The target is odorant binding protein 3 from Cucujiformia, possibly a single domain of it: MATGKVFVYFFVVLFLSEQSVSRMTEKQLAAAVKLVRNMCLSKEKAKLEEVDKMHEGNWDIDHKTQCYMWCVLSQYKLIGKPNHFDRESANIQVDTLLPESMHDYVVGCLDKCENAATNFDDKCVAAYEYAKCLYFCNPKEYFLP

The starting design is a 63-residue minibinder: NMDWTFTPKSEEDRQEQLRVFRRLRELGQATIAADGGTPDPDEFFTNEMMEAIRKTIEELEAM

In silico complex, binder last:
Amino acid sequence: MATGKVFVYFFVVLFLSEQSVSRMTEKQLAAAVKLVRNMCLSKEKAKLEEVDKMHEGNWDIDHKTQCYMWCVLSQYKLIGKPNHFDRESANIQVDTLLPESMHDYVVGCLDKCENAATNFDDKCVAAYEYAKCLYFCNPKEYFLP
Amino acid sequence: NMDWTFTPKSEEDRQEQLRVFRRLRELGQATIAADGGTPDPDEFFTNEMMEAIRKTIEELEAM
Repeated sequence: MATGKVFVYFFVVLFLSEQSVSRMTEKQLAAAVKLVRNMCLSKEKAKLEEVDKMHEGNWDIDHKTQCYMWCVLSQYKLIGKPNHFDRESANIQVDTLLPESMHDYVVGCLDKCENAATNFDDKCVAAYEYAKCLYFCNPKEYFLP
Repeated sequence: NMDWTFTPKSEEDRQEQLRVFRRLRELGQATIAADGGTPDPDEFFTNEMMEAIRKTIEELEAM
């Protein structure tokens, strides 16, 4: 009798700890997205106007904004070396970071886009090609800053 | 027009942003603790990300 109640309390504590480690809520993801945007704008000296063009569907952007996309993908651990999409890491980020409601279409877009880049001499161009593919795969659900 | 700034539009908005960022900090701290107390370089919650979260909370608190 008493052992069962102690066991239930123990599972509740472990469950809460694991939830705290596991996944962002949608509000937390939106906050994280804003942080990544501000960090990468600063690091790459990108212009807000160029970044905003991408969210409007216009991917005719300058090289500095392509480097901004490299910064963004790097923060989410989606780019490995040498400038190739890291699908193993991307799977980990989906499983541990993103809300479960986003998993099916993000995985579908990763399947479509993991080989989108053709120019690996310039990390910024490679990142741009991956990000552009991810955007046009599902513009409504595109969550990268 | 997505609002990419953290400038609060009201005291209610400031408190809500604080609540969200404090919960995000808790998540990052728990993730690091689960990884043995050192940020895993292959995960989102790096030292740089945790500092960005901390700085954002401080800025919101100072308003």

The site centres on the target's helical stretch from K27 to K43, where A31, A32, L35, V36 and M39 form a nonpolar surface, extended by M24 in the preceding loop. The binder covers it with an N-terminal loop, two helices and the loop between them. Nothing here has been measured: all structures and effects on binding are computed. Each variant is built on the running best, and its swaps carry forward only if it ranks higher.

Bearing E48L in helix 2, the binder is predicted to bind less strongly. Leucine still rests against target M39 but cannot form the glutamate's salt bridge with target K43, which likely accounts for the loss.

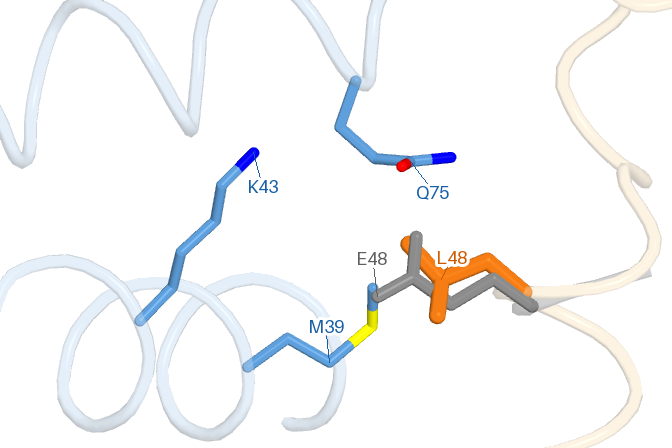
E48L beside target M39, K43 and Q75, with the old side chain gray, the new one orange and target residues blue. Each close-up shows one of several predicted models, with close polar atoms joined by dashes; only those that persist from model to model count as bonds in the text.

With R19K introduced in helix 1, predicted affinity holds steady. The arginine sits near the like charge of target K27, while the lysine makes no lasting contact. The swap keeps the positive charge, so the electrostatics may change little.

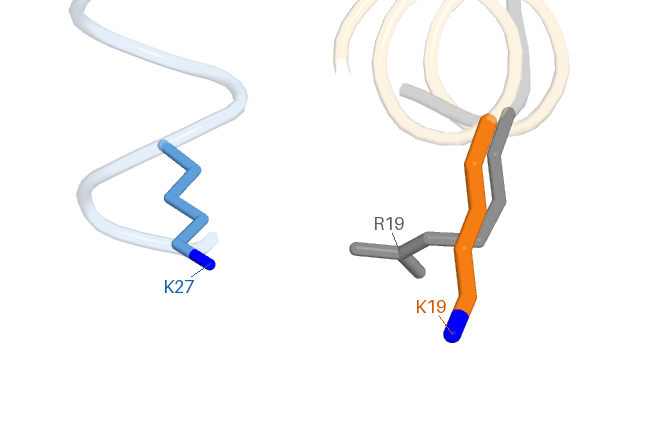
R19K with target K27.

Judged against the running best, L24Q in helix 1 confers greatly diminished binding in the prediction. The leucine nestles against target M24 and A32; with glutamine, the binder cannot be placed reliably. A polar amide probably sheds its water at too high a cost on this nonpolar patch.

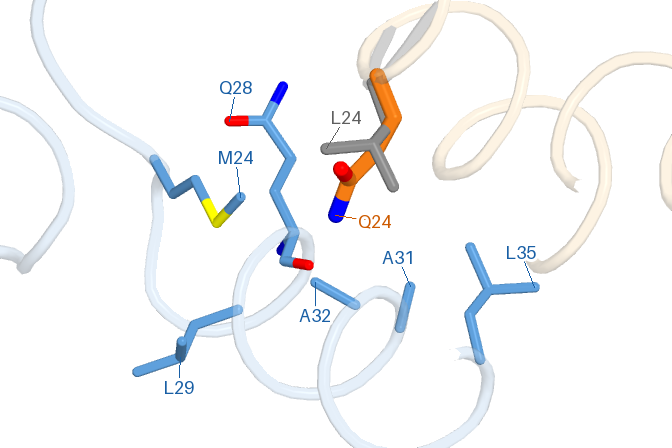
L24Q laid onto the earlier pose, among target M24, Q28, A31, A32 and L35.

Pairing L27H with A30K in helix 1 is computed to be a probably neutral change. Histidine keeps the leucine's contact with target M24 and trades target V21 for R23, while binder position 30 only grazes the target before and after. Binder V20 loses target Q28, and binder F44 and F45 lose target M24, at no evident net cost.

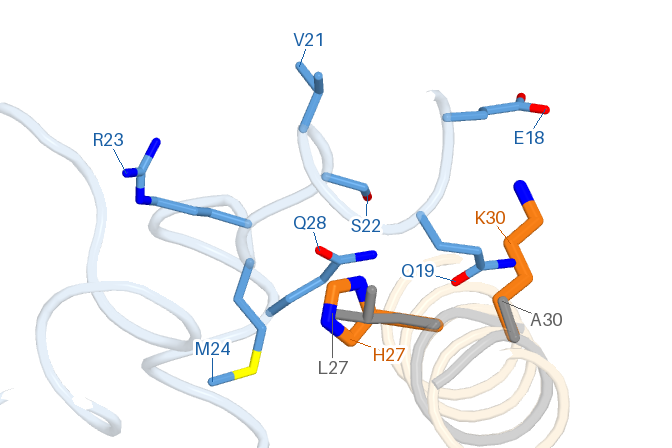
L27H and A30K near target Q19, V21, R23 and M24.

Bearing L24T in helix 1 and F44Y in the connecting loop, the binder is expected to bind far less strongly. No dependable pose emerges. Binder F44 normally lies among target M24, A32, V36, Y76 and L97, sharing a patch with binder L24. Both swaps bring a hydroxyl to this greasy surface, and either could be responsible.

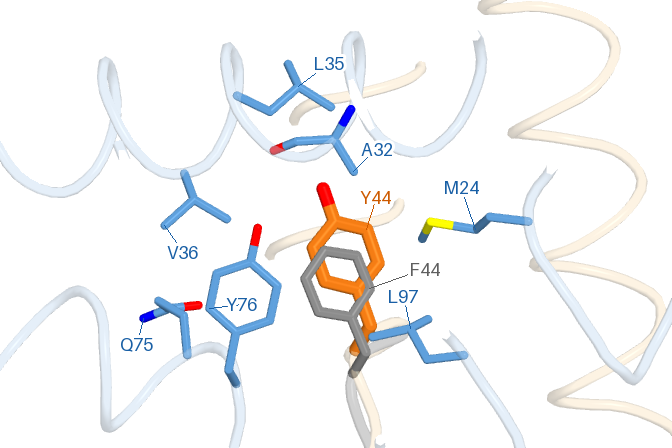
F44Y laid onto the earlier pose, with target M24, A32, V36, Y76 and L97.

With F6L in the N-terminal loop, modelled affinity stays about level. Leucine retains the ring's contact with target K34 but not L35, and binder L24 slips off target M24. A smaller hydrophobic side chain appears adequate here.

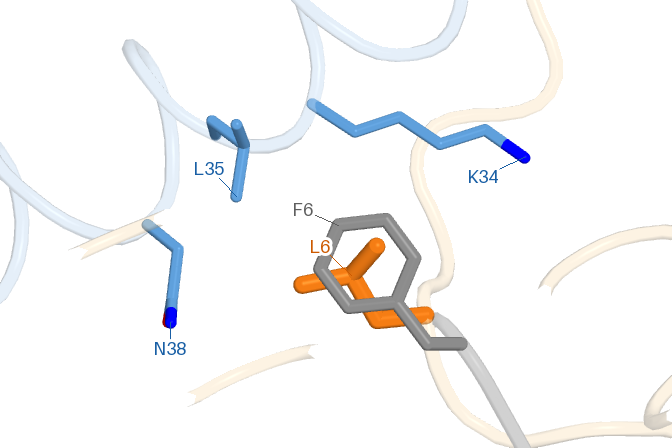
F6L beside target K34, L35 and N38.

Against the running best, L24K in helix 1 with E48D in helix 2 confers much weaker predicted binding. The binder's placement is again uncertain. Lysine brings a charge to target M24 and A32, and the shorter aspartate may reach target K43 less easily. L24Q makes position 24 the likelier cause, though these swaps are not separated.

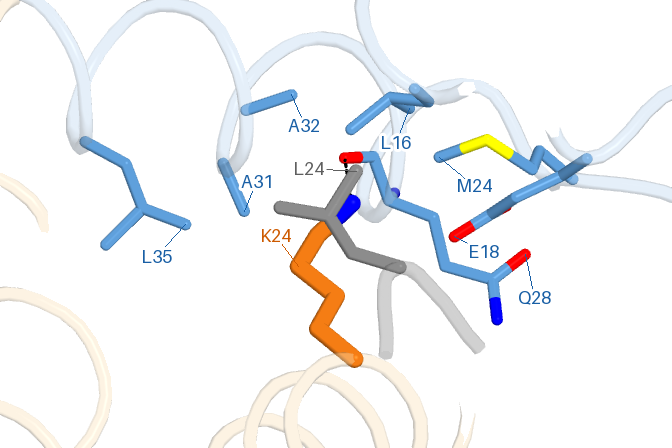
L24K with target M24, Q28, A31, A32 and L35.

W4Y in the N-terminal loop plus E16K in helix 1 probably makes a worse binder, by the computed ranking. Tryptophan spans target V33, K34, R37, H55 and P145, whereas this tyrosine only brushes target N38. E16K replaces a salt bridge to target K27 with a like charge that finds no stable partner. Either loss could matter.

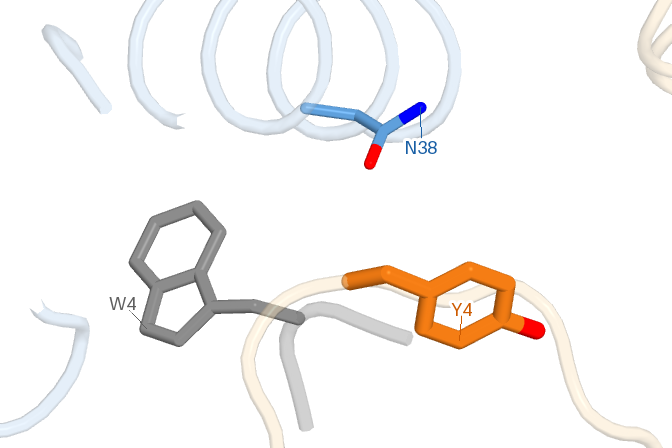
W4Y near target N38, with the old binder laid onto the new pose.

Bearing I53L in helix 2, the binder is predicted to bind with much the same strength. Leucine settles against target L35, which isoleucine hardly reaches, and binder M2, F6 and L24 pick up target A30, N38 and A31, respectively. The contacts do not explain why this brings no gain.

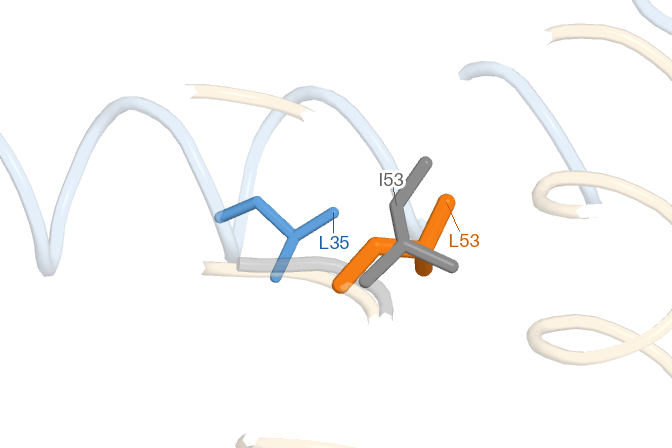
I53L beside target L35.

With T31K introduced in helix 1, predicted affinity rises. Threonine only skims target V21, but lysine hydrogen-bonds to the backbone of target S22 and T96, presumably because its length brings an amine within reach of their carbonyls. Binder F44 and M49 also gain target Q75, while binder F44 and F45 leave target M24. This variant becomes the running best.

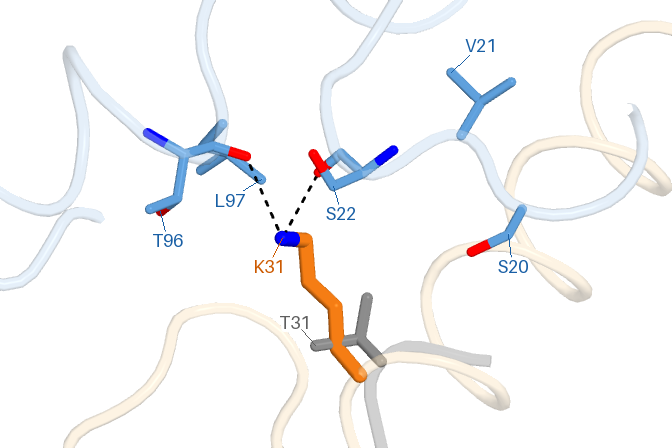
T31K among target V21, S22, T96 and L97.

Judged against this new running best, D3N in the N-terminal loop confers no clear change in modelled binding. The aspartate by now has only a glancing contact with target K34, and asparagine has none that persists, so there seems little to lose.

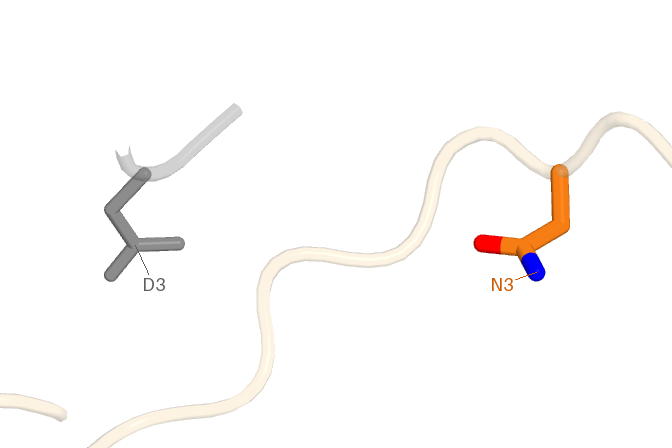
D3N, with the old binder laid onto the new pose and no target residue near enough to draw.

P41E with E43S, both in the connecting loop, is predicted to be roughly neutral. Position 41 loses its backbone hydrogen bond to target K77, and position 43 stays at the fringe of that residue. Binder F44 and F45 regain target M24 as binder W4 loses target K34, so the changes may cancel.

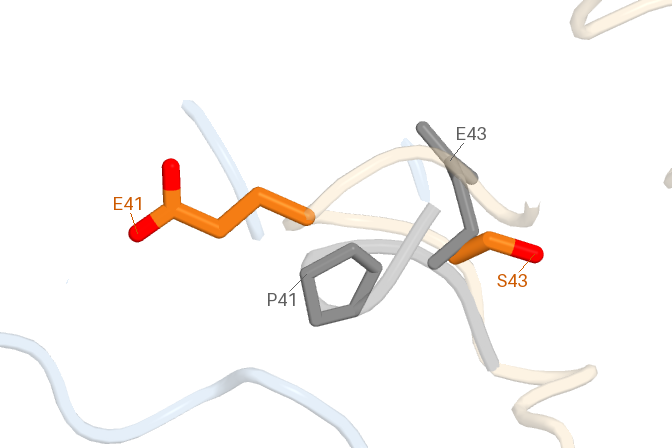
P41E and E43S, with the old binder laid onto the new pose and no target residue in range.

Bearing R23S in helix 1 and D42K in the connecting loop, the binder is expected to bind more strongly. Serine hydrogen-bonds to target Q28, which arginine scarcely meets. Position 42 goes from grazing target K77 to forming a salt bridge with target D86, leaning on I92 and making a backbone hydrogen bond to Q93. A positive charge plausibly suits that acidic neighbour, but either swap may supply the gain. Both carry forward.

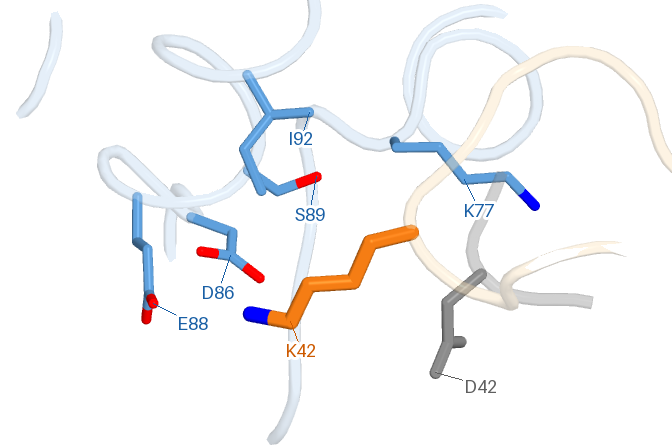
D42K near target K77, D86, S89 and I92.

With F21L in helix 1 and E43N in the connecting loop, computed affinity rises. Leucine makes less contact with target A31 and L35 than phenylalanine does, and position 43 remains peripheral, so the local contacts do not explain the result. The benefit may be indirect: binder T5 gains a backbone hydrogen bond to target K34, and binder F6 and V20 reach target A31 and Q28, although other contacts lapse. Both swaps join the running best.

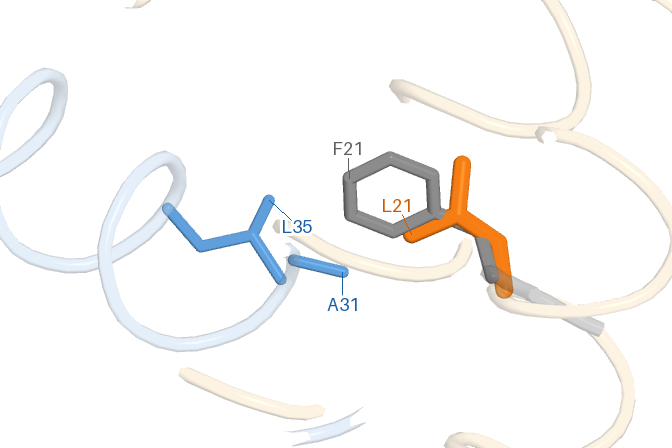
F21L beside target A31 and L35.

Judged against the running best, W4Y alone leaves predicted binding about the same. Tyrosine keeps the tryptophan's packing against target V33, R37 and P145 and hydrogen-bonds to target H55. This points to E16K, or the combination, as the trouble in the earlier pair, though the background now differs.

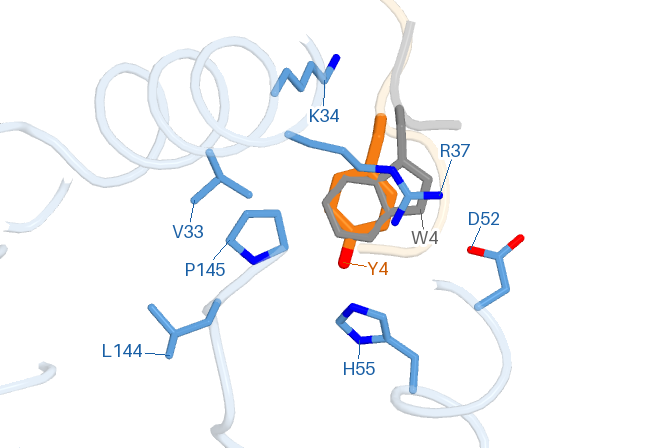
W4Y among target V33, R37, H55 and P145.

S23N in helix 1 is modelled as a probably neutral swap. The backbone hydrogen bond to target Q28 survives while the serine's side-chain bond goes, suggesting that the hydroxyl itself contributes little.

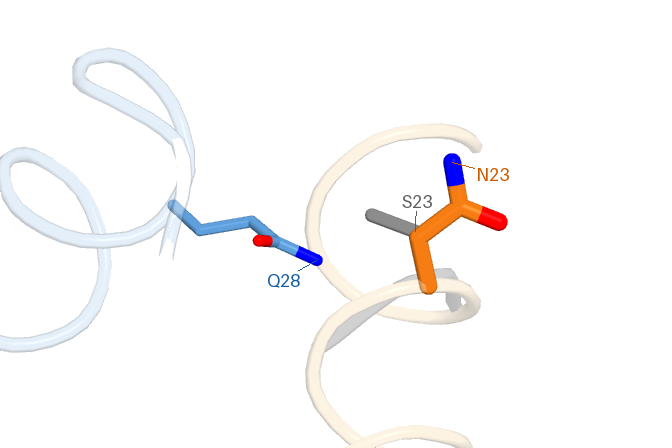
S23N beside target Q28.

Bearing K31N in helix 1 and M49W in helix 2, the binder is predicted to bind less strongly. Asparagine still touches target V21 but lacks the lysine's bonds to target S22 and T96. Tryptophan adds target A32 and V36 to the methionine's contacts with L35 and M39, while binder F44 loses target V36. Shorter reach at 31, crowding at 49, or both may be responsible.

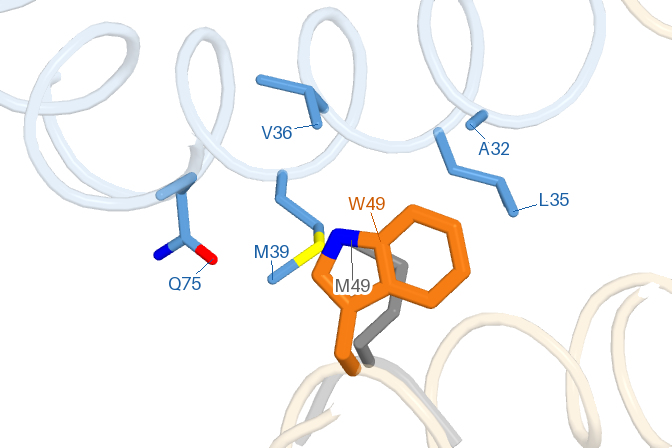
M49W among target A32, L35, V36 and M39.

With S23Q in helix 1 and T56V in helix 2, expected affinity holds steady. Glutamine keeps a hydrogen bond to target Q28, though not the backbone one, and position 56 remains at the edge of target L35. Binder I53 gains target L35 as binder L24 loses target Q28, perhaps an even trade.

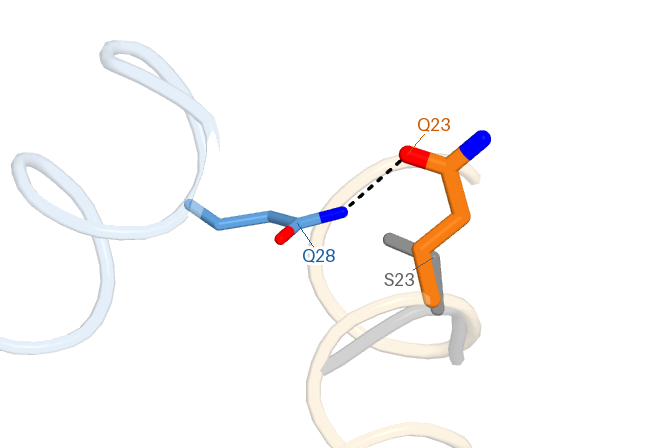
S23Q beside target Q28.

The best design overall carries F21L, R23S, T31K, D42K and E43N, has a confidently modelled interface, and is predicted to bind far better than the start: NMDWTFTPKSEEDRQEQLRVLRSLRELGQAKIAADGGTPDPKNFFTNEMMEAIRKTIEELEAM

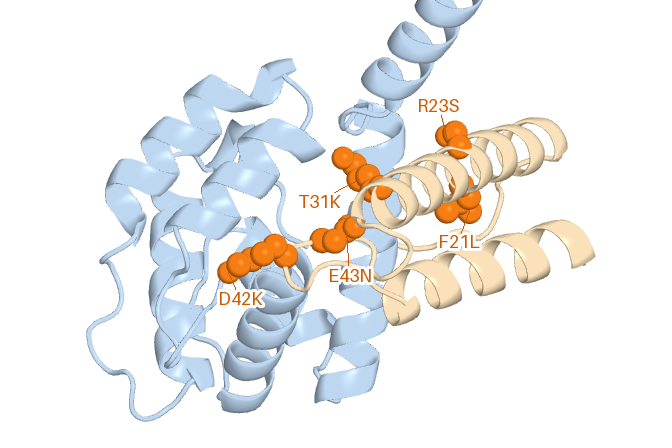
The whole final complex, with the target pale blue, the binder pale orange and side chains that differ from the start as orange spheres.

The predictions favor a hydrophobic centre, with binder L24 against target M24 and A32, binder F44 against target A32, V36, Y76 and L97, and binder M49 against target L35 and M39. Polar or charged residues at binder position 24 are the main thing to avoid, since every variant with one ranks far lower. Tyrosine at 44 and tryptophan at 49 are suspect, but appear only alongside other swaps. Binder position 4 accepts tryptophan or tyrosine, and leucine suffices at 6 and 21.

Around that centre, the predictions favor polar side chains with the charge and reach to meet a partner. The clearest cases are binder E48 for target K43 and binder K31 for the backbone of target S22 and T96. Paired swaps also support glutamate over lysine at binder position 16, opposite target K27, lysine at 42 near target D86, and a neutral hydrogen-bonding residue at 23 beside target Q28. The swaps tried at binder positions 3, 19, 27, 30, 41, 53 and 56 leave predicted binding about where it is.